# Nanobody substitutions against a Paenibacillus phage tail assembly chaperone

The surface that this nanobody (VHH) covers on a Paenibacillus phage tail assembly chaperone is made of helices and adjoining loops, and mixes charged, aromatic and aliphatic side chains. All structures and binding outcomes here are computed rather than measured.

Target: MTKKLTVAELLKMKDSLVNRKETTKNLYVESLASEITIKELPASIIEEATGMEERSDEYALLYGVSEPNLRDASLLAAYECNEPTDIVVKLFKVGEIKAIAGELMKLSGYGIDAVKVVDKQIKN

Starting nanobody: QVQLQESGGGLVQAGGSLTLSCAVSGLTLSIDAMGWFRQAPGKEREFVAAIKLFAGSTYYTDSVKGRFTISRDNAKNTVFLQMNSLKPEDTAVYYCAAIDLATFRDPRSAEDYDYWGQGTQVTVSS

Predicted starting complex, target first:
């Protein structure tokens, strides 16, 4: 049974919505024979990535892969990165980068199922 | 280990210009964003401008838009604040600050900055 959201329900939900945990998902990366965890991207990161001329997908992965933390300074140094997004290019294949970025956008609410139009029932 | 040093402050007449510099030492690859904040006597520290070092995105408080420009050099070790059309209201101590890459935070909120410089005085006279 589908119900309409009410103001009363929103007032009750305030603490959980304000403090909600970010959504995460585990992905298996074939070339690394390992799982990674991705998380919902902050809106500011999506806006910044959208404005980039190149490496927007890599930028999204840099912030969207929560385990392992790709922004770890020891990791960046060990892989001799000159820019933070270099770690993404060094760890993942081009096709994997595209696929993970797609999953990040889906997780961040860009999936086709995020919002659906509710069809009105035809009387008689 | 990351250290920030401001320079370029001083006394300037209204309508004039100054360029502030912030030199970064330490592990500069680990910095997500740099910003400028200012504090006038008896007032709270306020956000002025910020730049995301890799993405290049910039942010400004409304009162400085069109007059101030934040930028960085090609070596990425120095961030600049070009201040044009200065007003007496711009008189303050200006602080450079930086956000650690690992923590990701809001570049407009002072609470989110991990490293701070010592400050440089800017005085704008009538």
């Amino acid at each position: 049974m589908t119900k309409k959201l009410t103001v009363a329900e929103l007032l009750k939900m305030k603490d959980s919505l304000v403090n909600r945990k970010e959504t995460t998902k585990n992905l298996y990366v074939e070339s690394l024979a390992s799982e990674i965890t991705i998380k919902e991207l902050p809106a500011s990161i999506i806006e910044e990535a959208t404005g980039m001329e190149e490496r927007s997908d890599e930028y999204a992965l840099l912030y969207g892969v929560s385990e392992p933390n790709l922004r770890d300074a020891s990791l960046l140094a060990a892989y001799e990165c000159n820019e933070p997004t270099d770690i993404v290019v060094k760890l993942f294949k081009v096709g994997e980068i595209k696929a993970i970025a797609g999953e990040l956008m889906k997780l961040s609410g860009y999936g086709i199922d995020a919002v659906k139009v509710v069809d009105k029932q035809i009387k008689n | 280990q990351v250290q920030l040093q401001e320079s370029g402050g001083g006394l300037v007449q209204a309508g004039g210009s100054l360029t502030l510099s912030c030199a970064v030492s330490g592990l500069t690859l680990s910095i997500d964003a740099m910003g400028w904040f200012r504090q006038a006597p008896g007032k709270e520290r306020e956000f002025v401008a910020a730049i995301k070092l890799f993405a290049g995105s910039t942010y400004y408080t409304d009162s400085v838009k069109g007059r101030f420009t934040i930028s960085r050099d090609n070596a990425k070790n120095t961030v600049f604040l070009q201040m044009n059309s200065l007003k007496p209201e711009d008189t303050a101590v200006y602080y450079c600050a930086a956000i650690d890459l690992a923590t990701f935070r809001d570049p407009r909120s002072a609470e989110d900055y991990d490293y701070w410089g010592q400050g440089t005085q800017v005085t704008v006279s009538s």

Numbering is sequential along each chain and follows no antibody scheme. Each mutant is built on and compared with the template, the best design up to that point. Substitutions are always in the binder.

## 1. Ala102Trp

The interface after Ala102Trp is predicted to be far less stable. Ala102, in CDR3, hydrogen-bonds through its backbone to the target's Arg71. Tryptophan can offer the same backbone bond, but the mutant has no reliable pose, so contacts do not explain the loss. The template is unchanged.

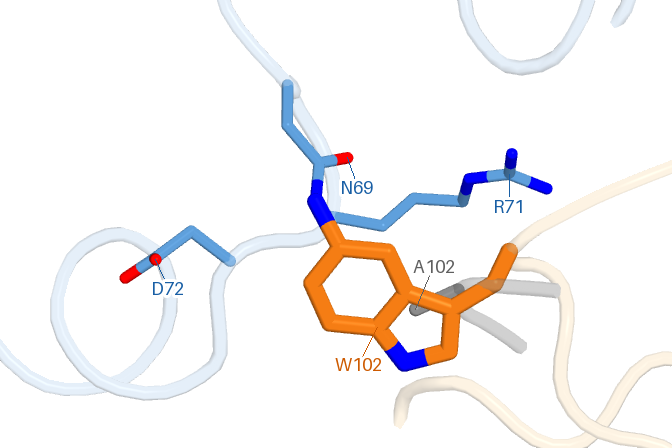
Ala102Trp near the target's Asn69, Arg71 and Asp72, with the old side chain gray, the new one orange and target residues blue. These views use one predicted model apiece and draw its polar contacts as dashes; some don't hold up in repeat predictions, and the text doesn't count them.

## 2. Leu101Phe

Bearing Leu101Phe, the binder is expected to bind less strongly. Leu101, in CDR3, lies against the target's Arg71 and Pro84 and makes a backbone hydrogen bond to Arg71. The mutant cannot be placed with confidence; a rigid ring may fit this space less well. Leucine stays.

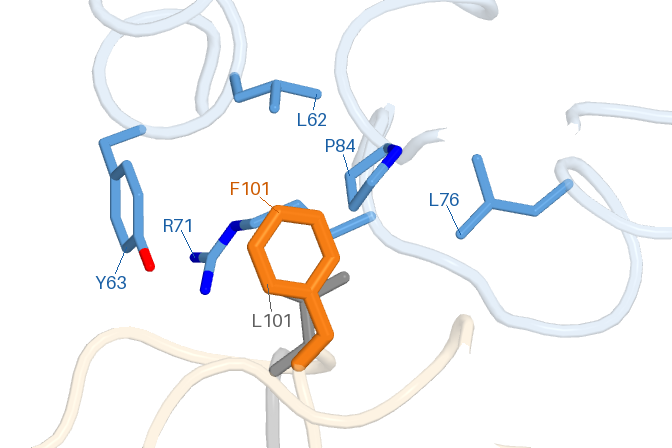
Leu101Phe with the target's Tyr63, Arg71, Leu76 and Pro84.

## 3. Leu29Gln/Lys52Ser/Ala102Arg

With Leu29Gln/Lys52Ser/Ala102Arg, predicted recognition deteriorates sharply, and the mutant is dropped. In the template, Leu29 of CDR1 rests on the target's Leu76, Cys81, Glu83 and Pro84, and Lys52 of CDR2 forms a salt bridge with its Glu48. The substitutions make the first polar, uncharge the second and put a positive charge near the target's Arg71. No dependable pose emerges, and their effects cannot be separated here.

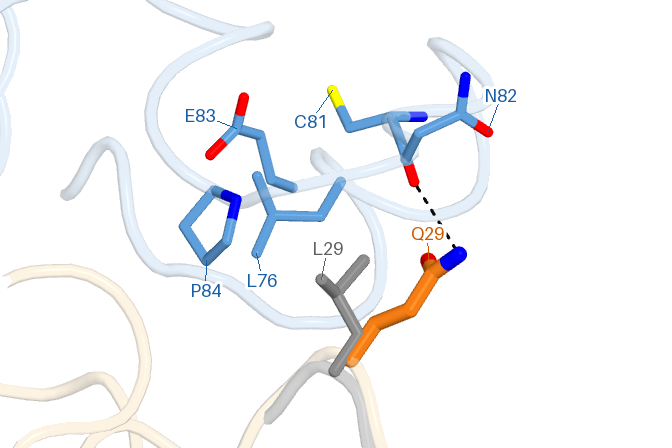
Leu29Gln with the target's Leu76 and Cys81 through Pro84.

## 4. Asp32Ile/Phe54Trp/Ser57Ala

Carrying Asp32Ile/Phe54Trp/Ser57Ala, the binder is impaired in modelled binding. In the template, Asp32 of CDR1 hydrogen-bonds to the target's Tyr63, which an isoleucine side chain cannot do. In CDR2, Phe54 meets the target's Tyr59 and Pro84, while Ser57 only grazes its Glu48. The mutant's pose is uncertain, no single cause is isolated, and nothing is kept.

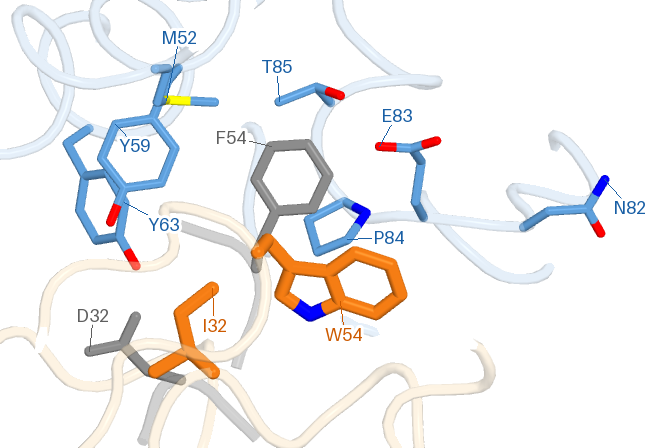
Phe54Trp and Asp32Ile with the target's Met52, Tyr59, Tyr63 and Pro84.

## 5. Lys52Ile

Predicted affinity after Lys52Ile is reduced. Lysine both lies along the target's Glu48 and pairs with its charge, whereas isoleucine offers only hydrocarbon. The mutant has no convincing pose, plausibly for want of the salt bridge, and is set aside.

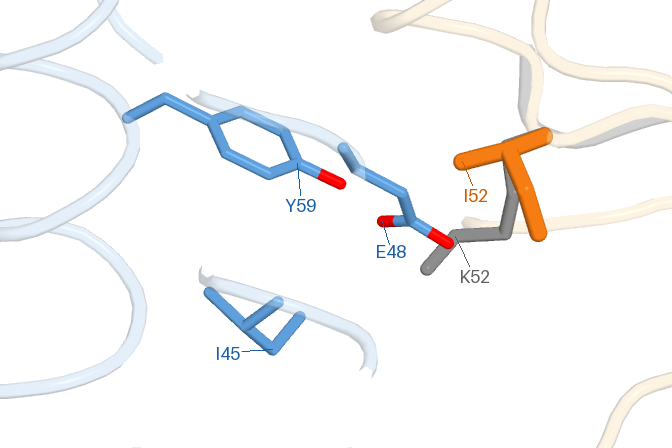
Lys52Ile laid onto the template's pose, with the target's Ile45, Glu48 and Tyr59.

## 6. Lys52Ser

The Lys52Ser mutant's predicted engagement with the target fades steeply, leaving no reliable pose. Serine is polar but short and neutral, so it probably replaces neither lysine's packing nor its charge at the target's Glu48. This substitution alone could account for the result of mutant 3. Lysine remains in the template.

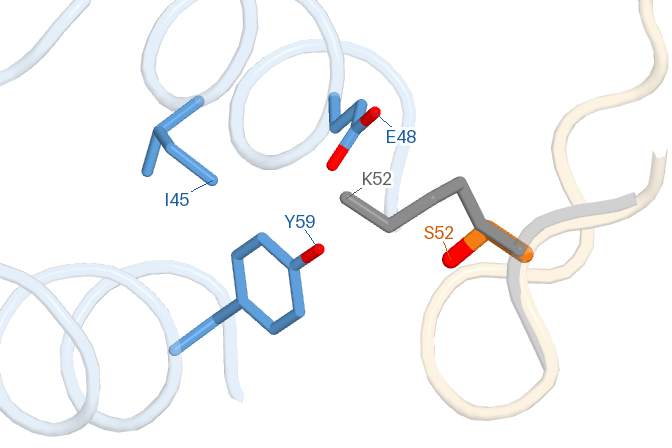
Lys52Ser laid onto the template's pose, with the target's Ile45, Glu48 and Tyr59.

## 7. Leu29Ile

The modelled interface after Leu29Ile is more stable. Isoleucine keeps leucine's contacts with the target's Cys81, Glu83 and Pro84, gives up Leu76 and picks up Asn82. It is just as large and nonpolar, so its earlier branching may simply suit this stretch better. The mutant becomes the template.

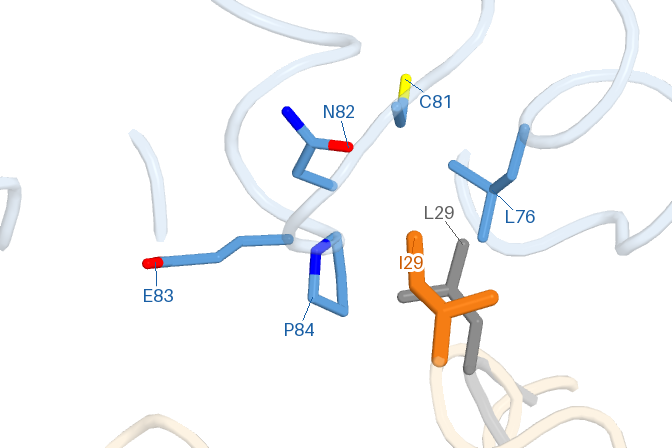
Leu29Ile with the target's Leu76 and Cys81 through Pro84.

## 8. Ala55Gly

Bearing Ala55Gly, the binder is predicted to bind less strongly. Ala55, in CDR2, touches the target's Glu48 and Tyr59, while glycine holds no lasting contact. The binder's Leu101 gains the target's Tyr63, but this apparently does not offset the missing methyl group or a more flexible loop. Alanine stays.

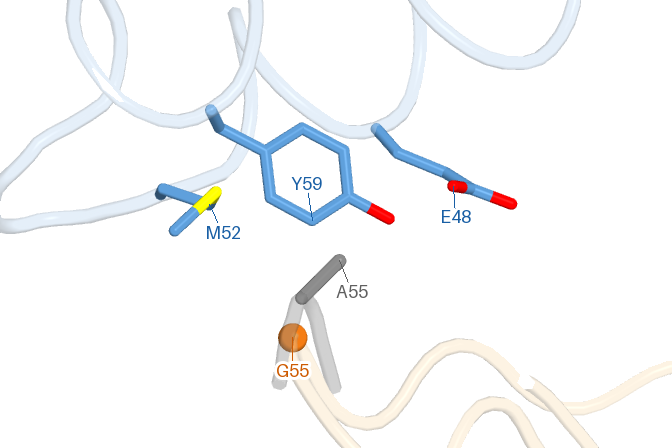
Ala55Gly with the target's Glu48, Met52 and Tyr59.

## 9. Ala55Ser/Leu101Phe/Phe104Leu

Should Ala55Ser/Leu101Phe/Phe104Leu be made, recognition is expected to deteriorate greatly. It adds a hydroxyl at 55, repeats the substitution of mutant 2, and removes a CDR3 ring that rests on the target's Ile45 and Tyr63. Leu101Phe probably contributes, but the others' share is unknown and there is no trustworthy pose to inspect. None is retained.

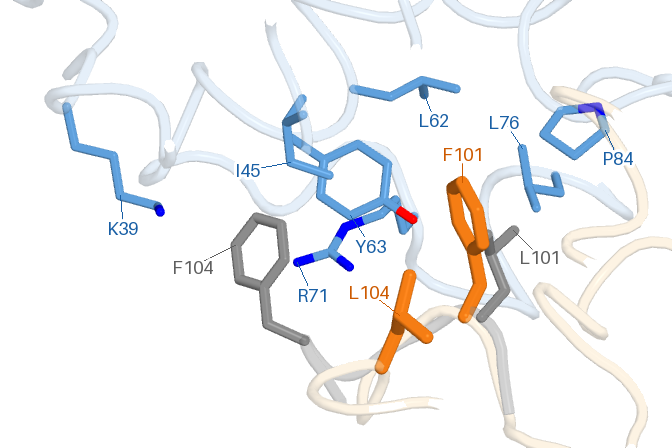
Leu101Phe and Phe104Leu with the target's Ile45, Tyr63, Arg71 and Pro84.

## 10. Lys52Arg

Carrying Lys52Arg, the binder is improved in predicted binding. Arginine preserves both the packing and the salt bridge with the target's Glu48, and its broad guanidinium group may pair more favorably with the carboxylate.

Other binder residues adjust: Ile29 reaches the target's Leu76, Asp32 hydrogen-bonds to the target's Tyr59, Ser57 trades packing on Glu48 for a hydrogen bond, and Ala55 leaves Glu48. The template is now Leu29Ile/Lys52Arg.

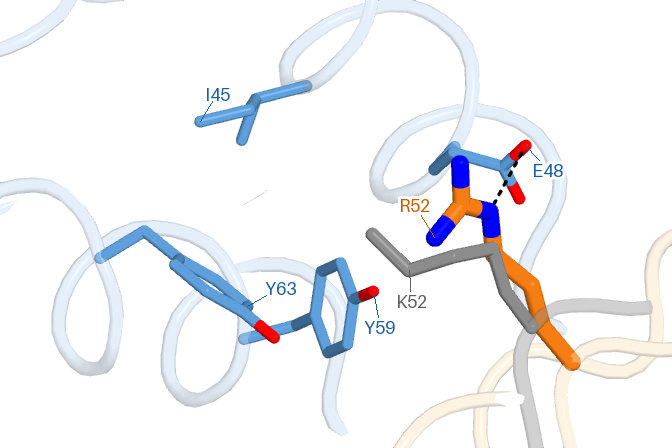
Lys52Arg with the target's Ile45, Glu48, Tyr59 and Tyr63.

## 11. Phe54Trp/Ser57Ala/Ala102Trp

Computed affinity after Phe54Trp/Ser57Ala/Ala102Trp is about the same, so the template stands. Trp54 covers the target's Glu83 and Pro84 as phenylalanine does, and Ala57 touches Glu48 without serine's hydrogen bond. Trp102 keeps the backbone bond to the target's Arg71, adds one to Asn69, and lies on Asn69 and Asp72.

The binder's Asp32 loses its bond to the target's Tyr59, and Phe104 leaves the target's Ser44 and Glu48 while gaining Pro42. Gains and losses may cancel. Unlike in mutant 1, Trp102 is accommodated, so its effect seems to depend on the surrounding sequence.

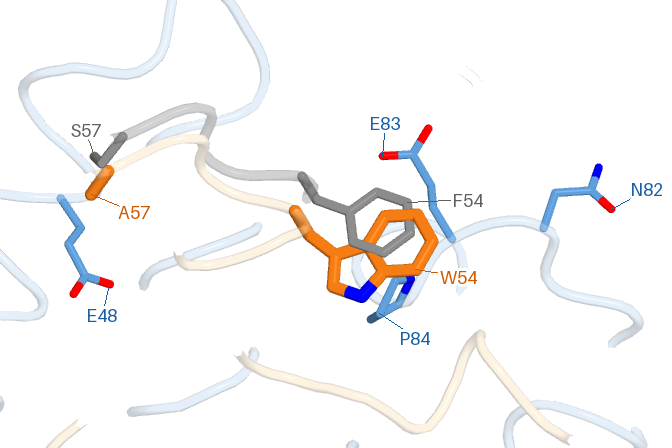
Phe54Trp and Ser57Ala with the target's Glu48, Asn82, Glu83 and Pro84.

## 12. Ile29Asn

The Ile29Asn mutant's engagement likely weakens, according to the model. Asparagine hydrogen-bonds to the backbone of the target's Cys81 but gives up isoleucine's packing on Leu76 and Cys81 through Pro84. Nonpolar coverage appears to be worth more here than the polar bond. Isoleucine stays.

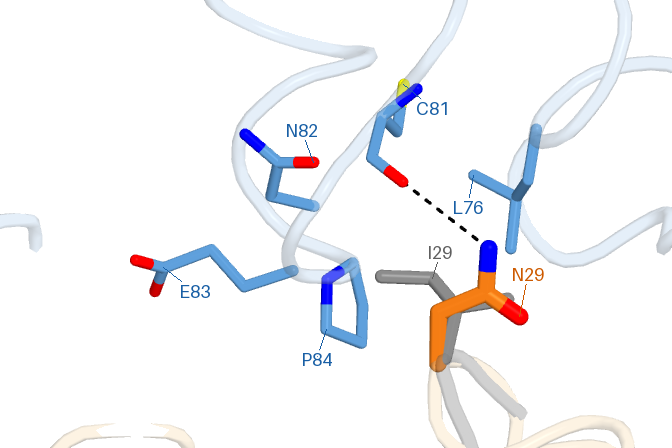
Ile29Asn with the target's Leu76 and Cys81 through Pro84.

## 13. Arg52Glu

The interface after Arg52Glu is predicted to be much less stable. Where arginine forms a salt bridge, glutamate would face the like charge of the target's Glu48. Repulsion is a plausible cause, though the mutant has no settled pose to show it. Arginine is kept.

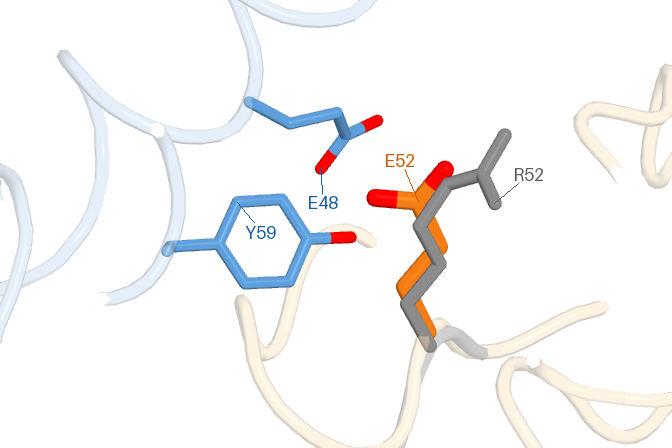
Arg52Glu laid onto the template's pose, with the target's Glu48 and Tyr59.

## 14. Tyr59Ala

Bearing Tyr59Ala, the binder is expected to bind with about unchanged strength. The binder's own Tyr59, in CDR2, hydrogen-bonds to the target's Glu48, and alanine makes no consistent contact. The bond seems dispensable, perhaps because the binder's Arg52 and Ser57 already engage that carboxylate. With no gain, tyrosine remains.

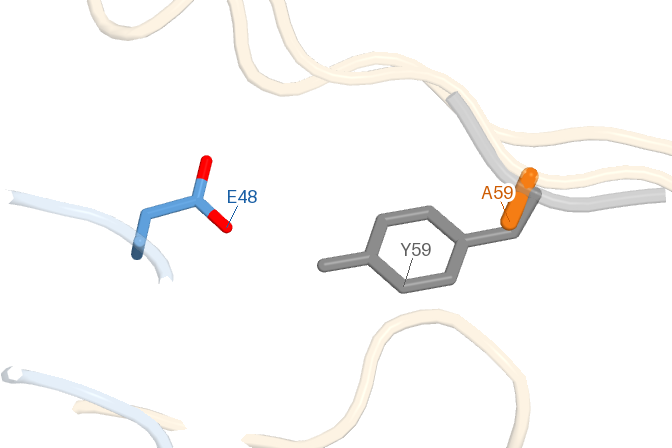
The binder's Tyr59Ala with the target's Glu48.

## 15. Ile29Ser/Leu101Pro/Thr103Ser

With Ile29Ser/Leu101Pro/Thr103Ser, modelled recognition deteriorates severely, and the template stands. Ile29 and Leu101 both rest on the target's Pro84, while Thr103 in CDR3 only brushes its Arg71. Serine at 29 removes nonpolar bulk, and proline constrains the CDR3 backbone. Either could matter, but no substitution is isolated and the pose is unresolved.

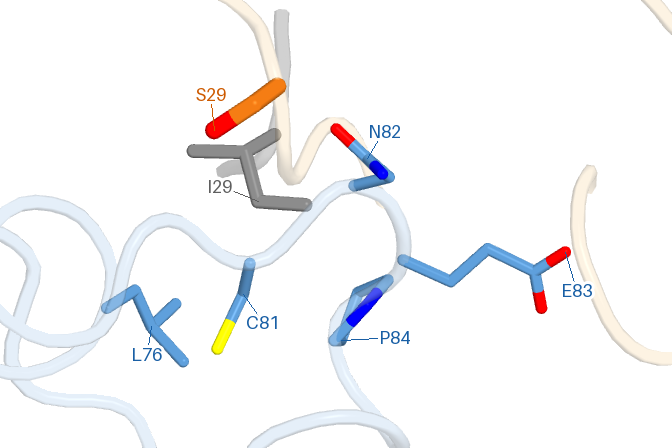
Ile29Ser laid onto the template's pose, with the target's Leu76 and Cys81 through Pro84.

## 16. Ser57Ala/Ala102Trp/Phe104Met

Carrying Ser57Ala/Ala102Trp/Phe104Met, the binder is improved in computed binding and becomes the template. Ala57 and Trp102 make the same contacts as in mutant 11. Met104 keeps phenylalanine's hold on the target's Tyr59 and Tyr63, releases Ser44, Ile45 and Glu48, and reaches Arg71. The binder's Phe54 gains the target's Met52 and Thr85, while Asp32 loses its bond to the target's Tyr59.

Flexible methionine may let CDR3 settle around Trp102. However, this mutant differs from mutant 11 at both 54 and 104, so the credit belongs to the combination.

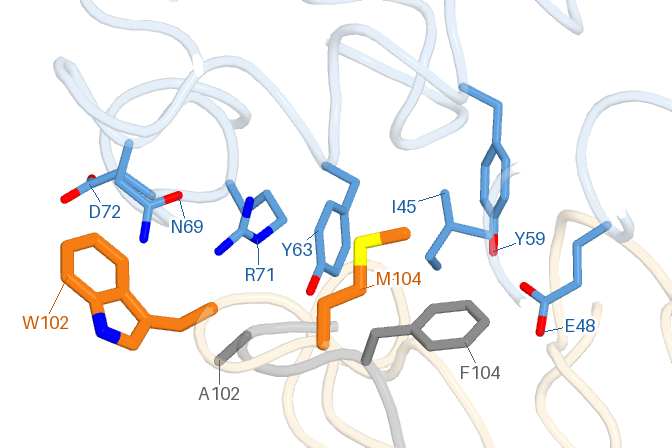
Phe104Met and Ala102Trp with the target's Tyr59, Tyr63, Asn69, Arg71 and Asp72.

## 17. Arg52Met

Predicted affinity after Arg52Met is greatly reduced, and no reliable pose is found. Methionine is long and flexible but cannot form arginine's salt bridge with the target's Glu48. Together with the other substitutions at 52, this suggests that positive charge matters more than length. Arginine stays.

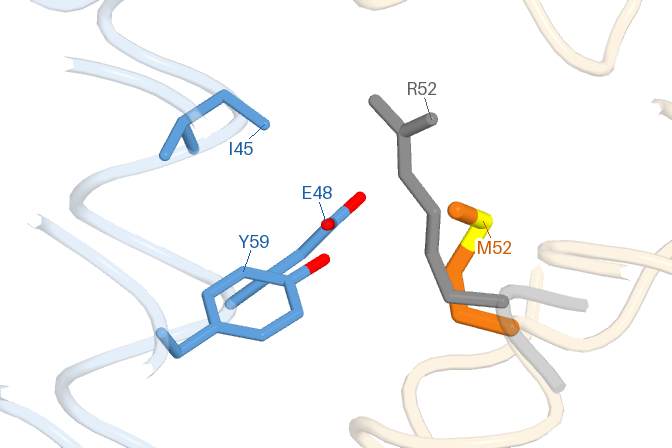
Arg52Met with the target's Ile45, Glu48 and Tyr59.

## 18. Ile29Val/Phe54Tyr/Leu101Thr

The Ile29Val/Phe54Tyr/Leu101Thr mutant's engagement is predicted to fade markedly, and it is not kept. Tyr54 retains phenylalanine's contacts, adds the target's Tyr59, and hydrogen-bonds to its Glu83 and Thr85. Val29, however, loses steady contact altogether, and Thr101 only skims the target's Arg71, without the backbone bond or the Pro84 contact.

The binder's Trp102 gains packing on Arg71 but loses its bond to Asn69, and Met104 reaches the target's Ile45. The shortened side chains probably cost more than the new contacts return, though no substitution is tested alone.

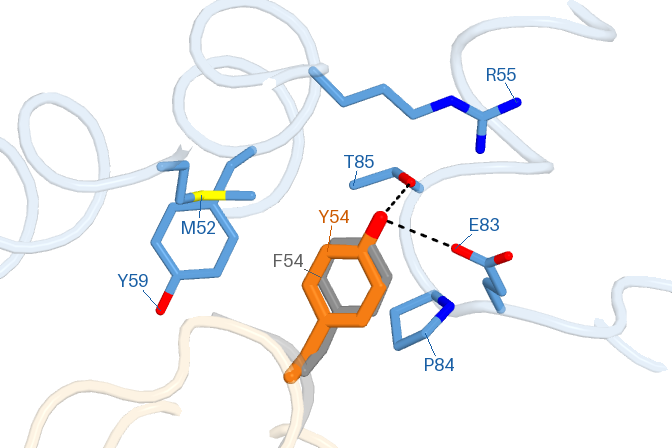
Phe54Tyr with the target's Met52, Tyr59, Glu83, Pro84 and Thr85.

## The best design and what the target favors

The best design is mutant 16, which carries Leu29Ile/Lys52Arg/Ser57Ala/Ala102Trp/Phe104Met relative to the start. It is predicted to bind far better than the starting nanobody, with a confidently modelled interface.

Final nanobody: QVQLQESGGGLVQAGGSLTLSCAVSGLTISIDAMGWFRQAPGKEREFVAAIRLFAGATYYTDSVKGRFTISRDNAKNTVFLQMNSLKPEDTAVYYCAAIDLWTMRDPRSAEDYDYWGQGTQVTVSS

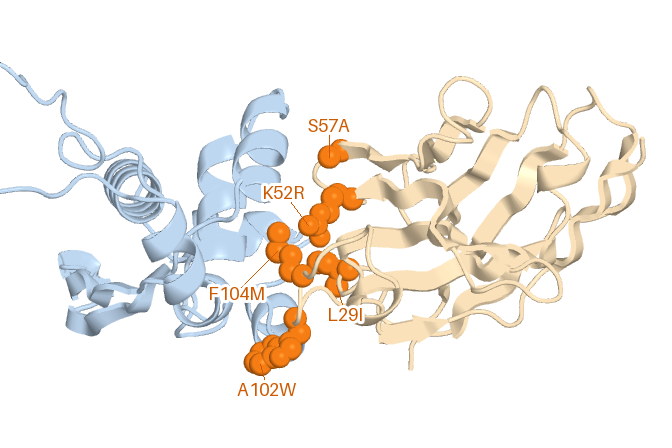
The whole final complex, with the target pale blue, the binder pale orange and side chains that differ from the start as orange spheres.

The predictions favor a positive charge at binder position 52, preferably arginine, opposite the target's helical Glu48. Around the target's Pro84 they favor nonpolar side chains of the right shape: isoleucine at 29 and leucine at 101, with phenylalanine at 54 alongside. Alanine at 55 supplies a small contact with the target's Met52 and Tyr59.

In CDR3, the binder's Leu101 and Trp102 hold the target's Arg71 loop through backbone hydrogen bonds and packing, while Met104 lies against the target's Tyr59 and Tyr63. Trp102 is favored only together with Ala57 and Met104 on the Ile29/Arg52 template, and fares poorly alone on the starting sequence. The binder's Tyr59 appears optional.

The predictions argue against neutral or acidic residues at 52, a polar residue at 29, glycine at 55, phenylalanine at 101, and shortening 29 and 101 together. In these mutants, added hydrogen bonds do not make up for lost nonpolar packing.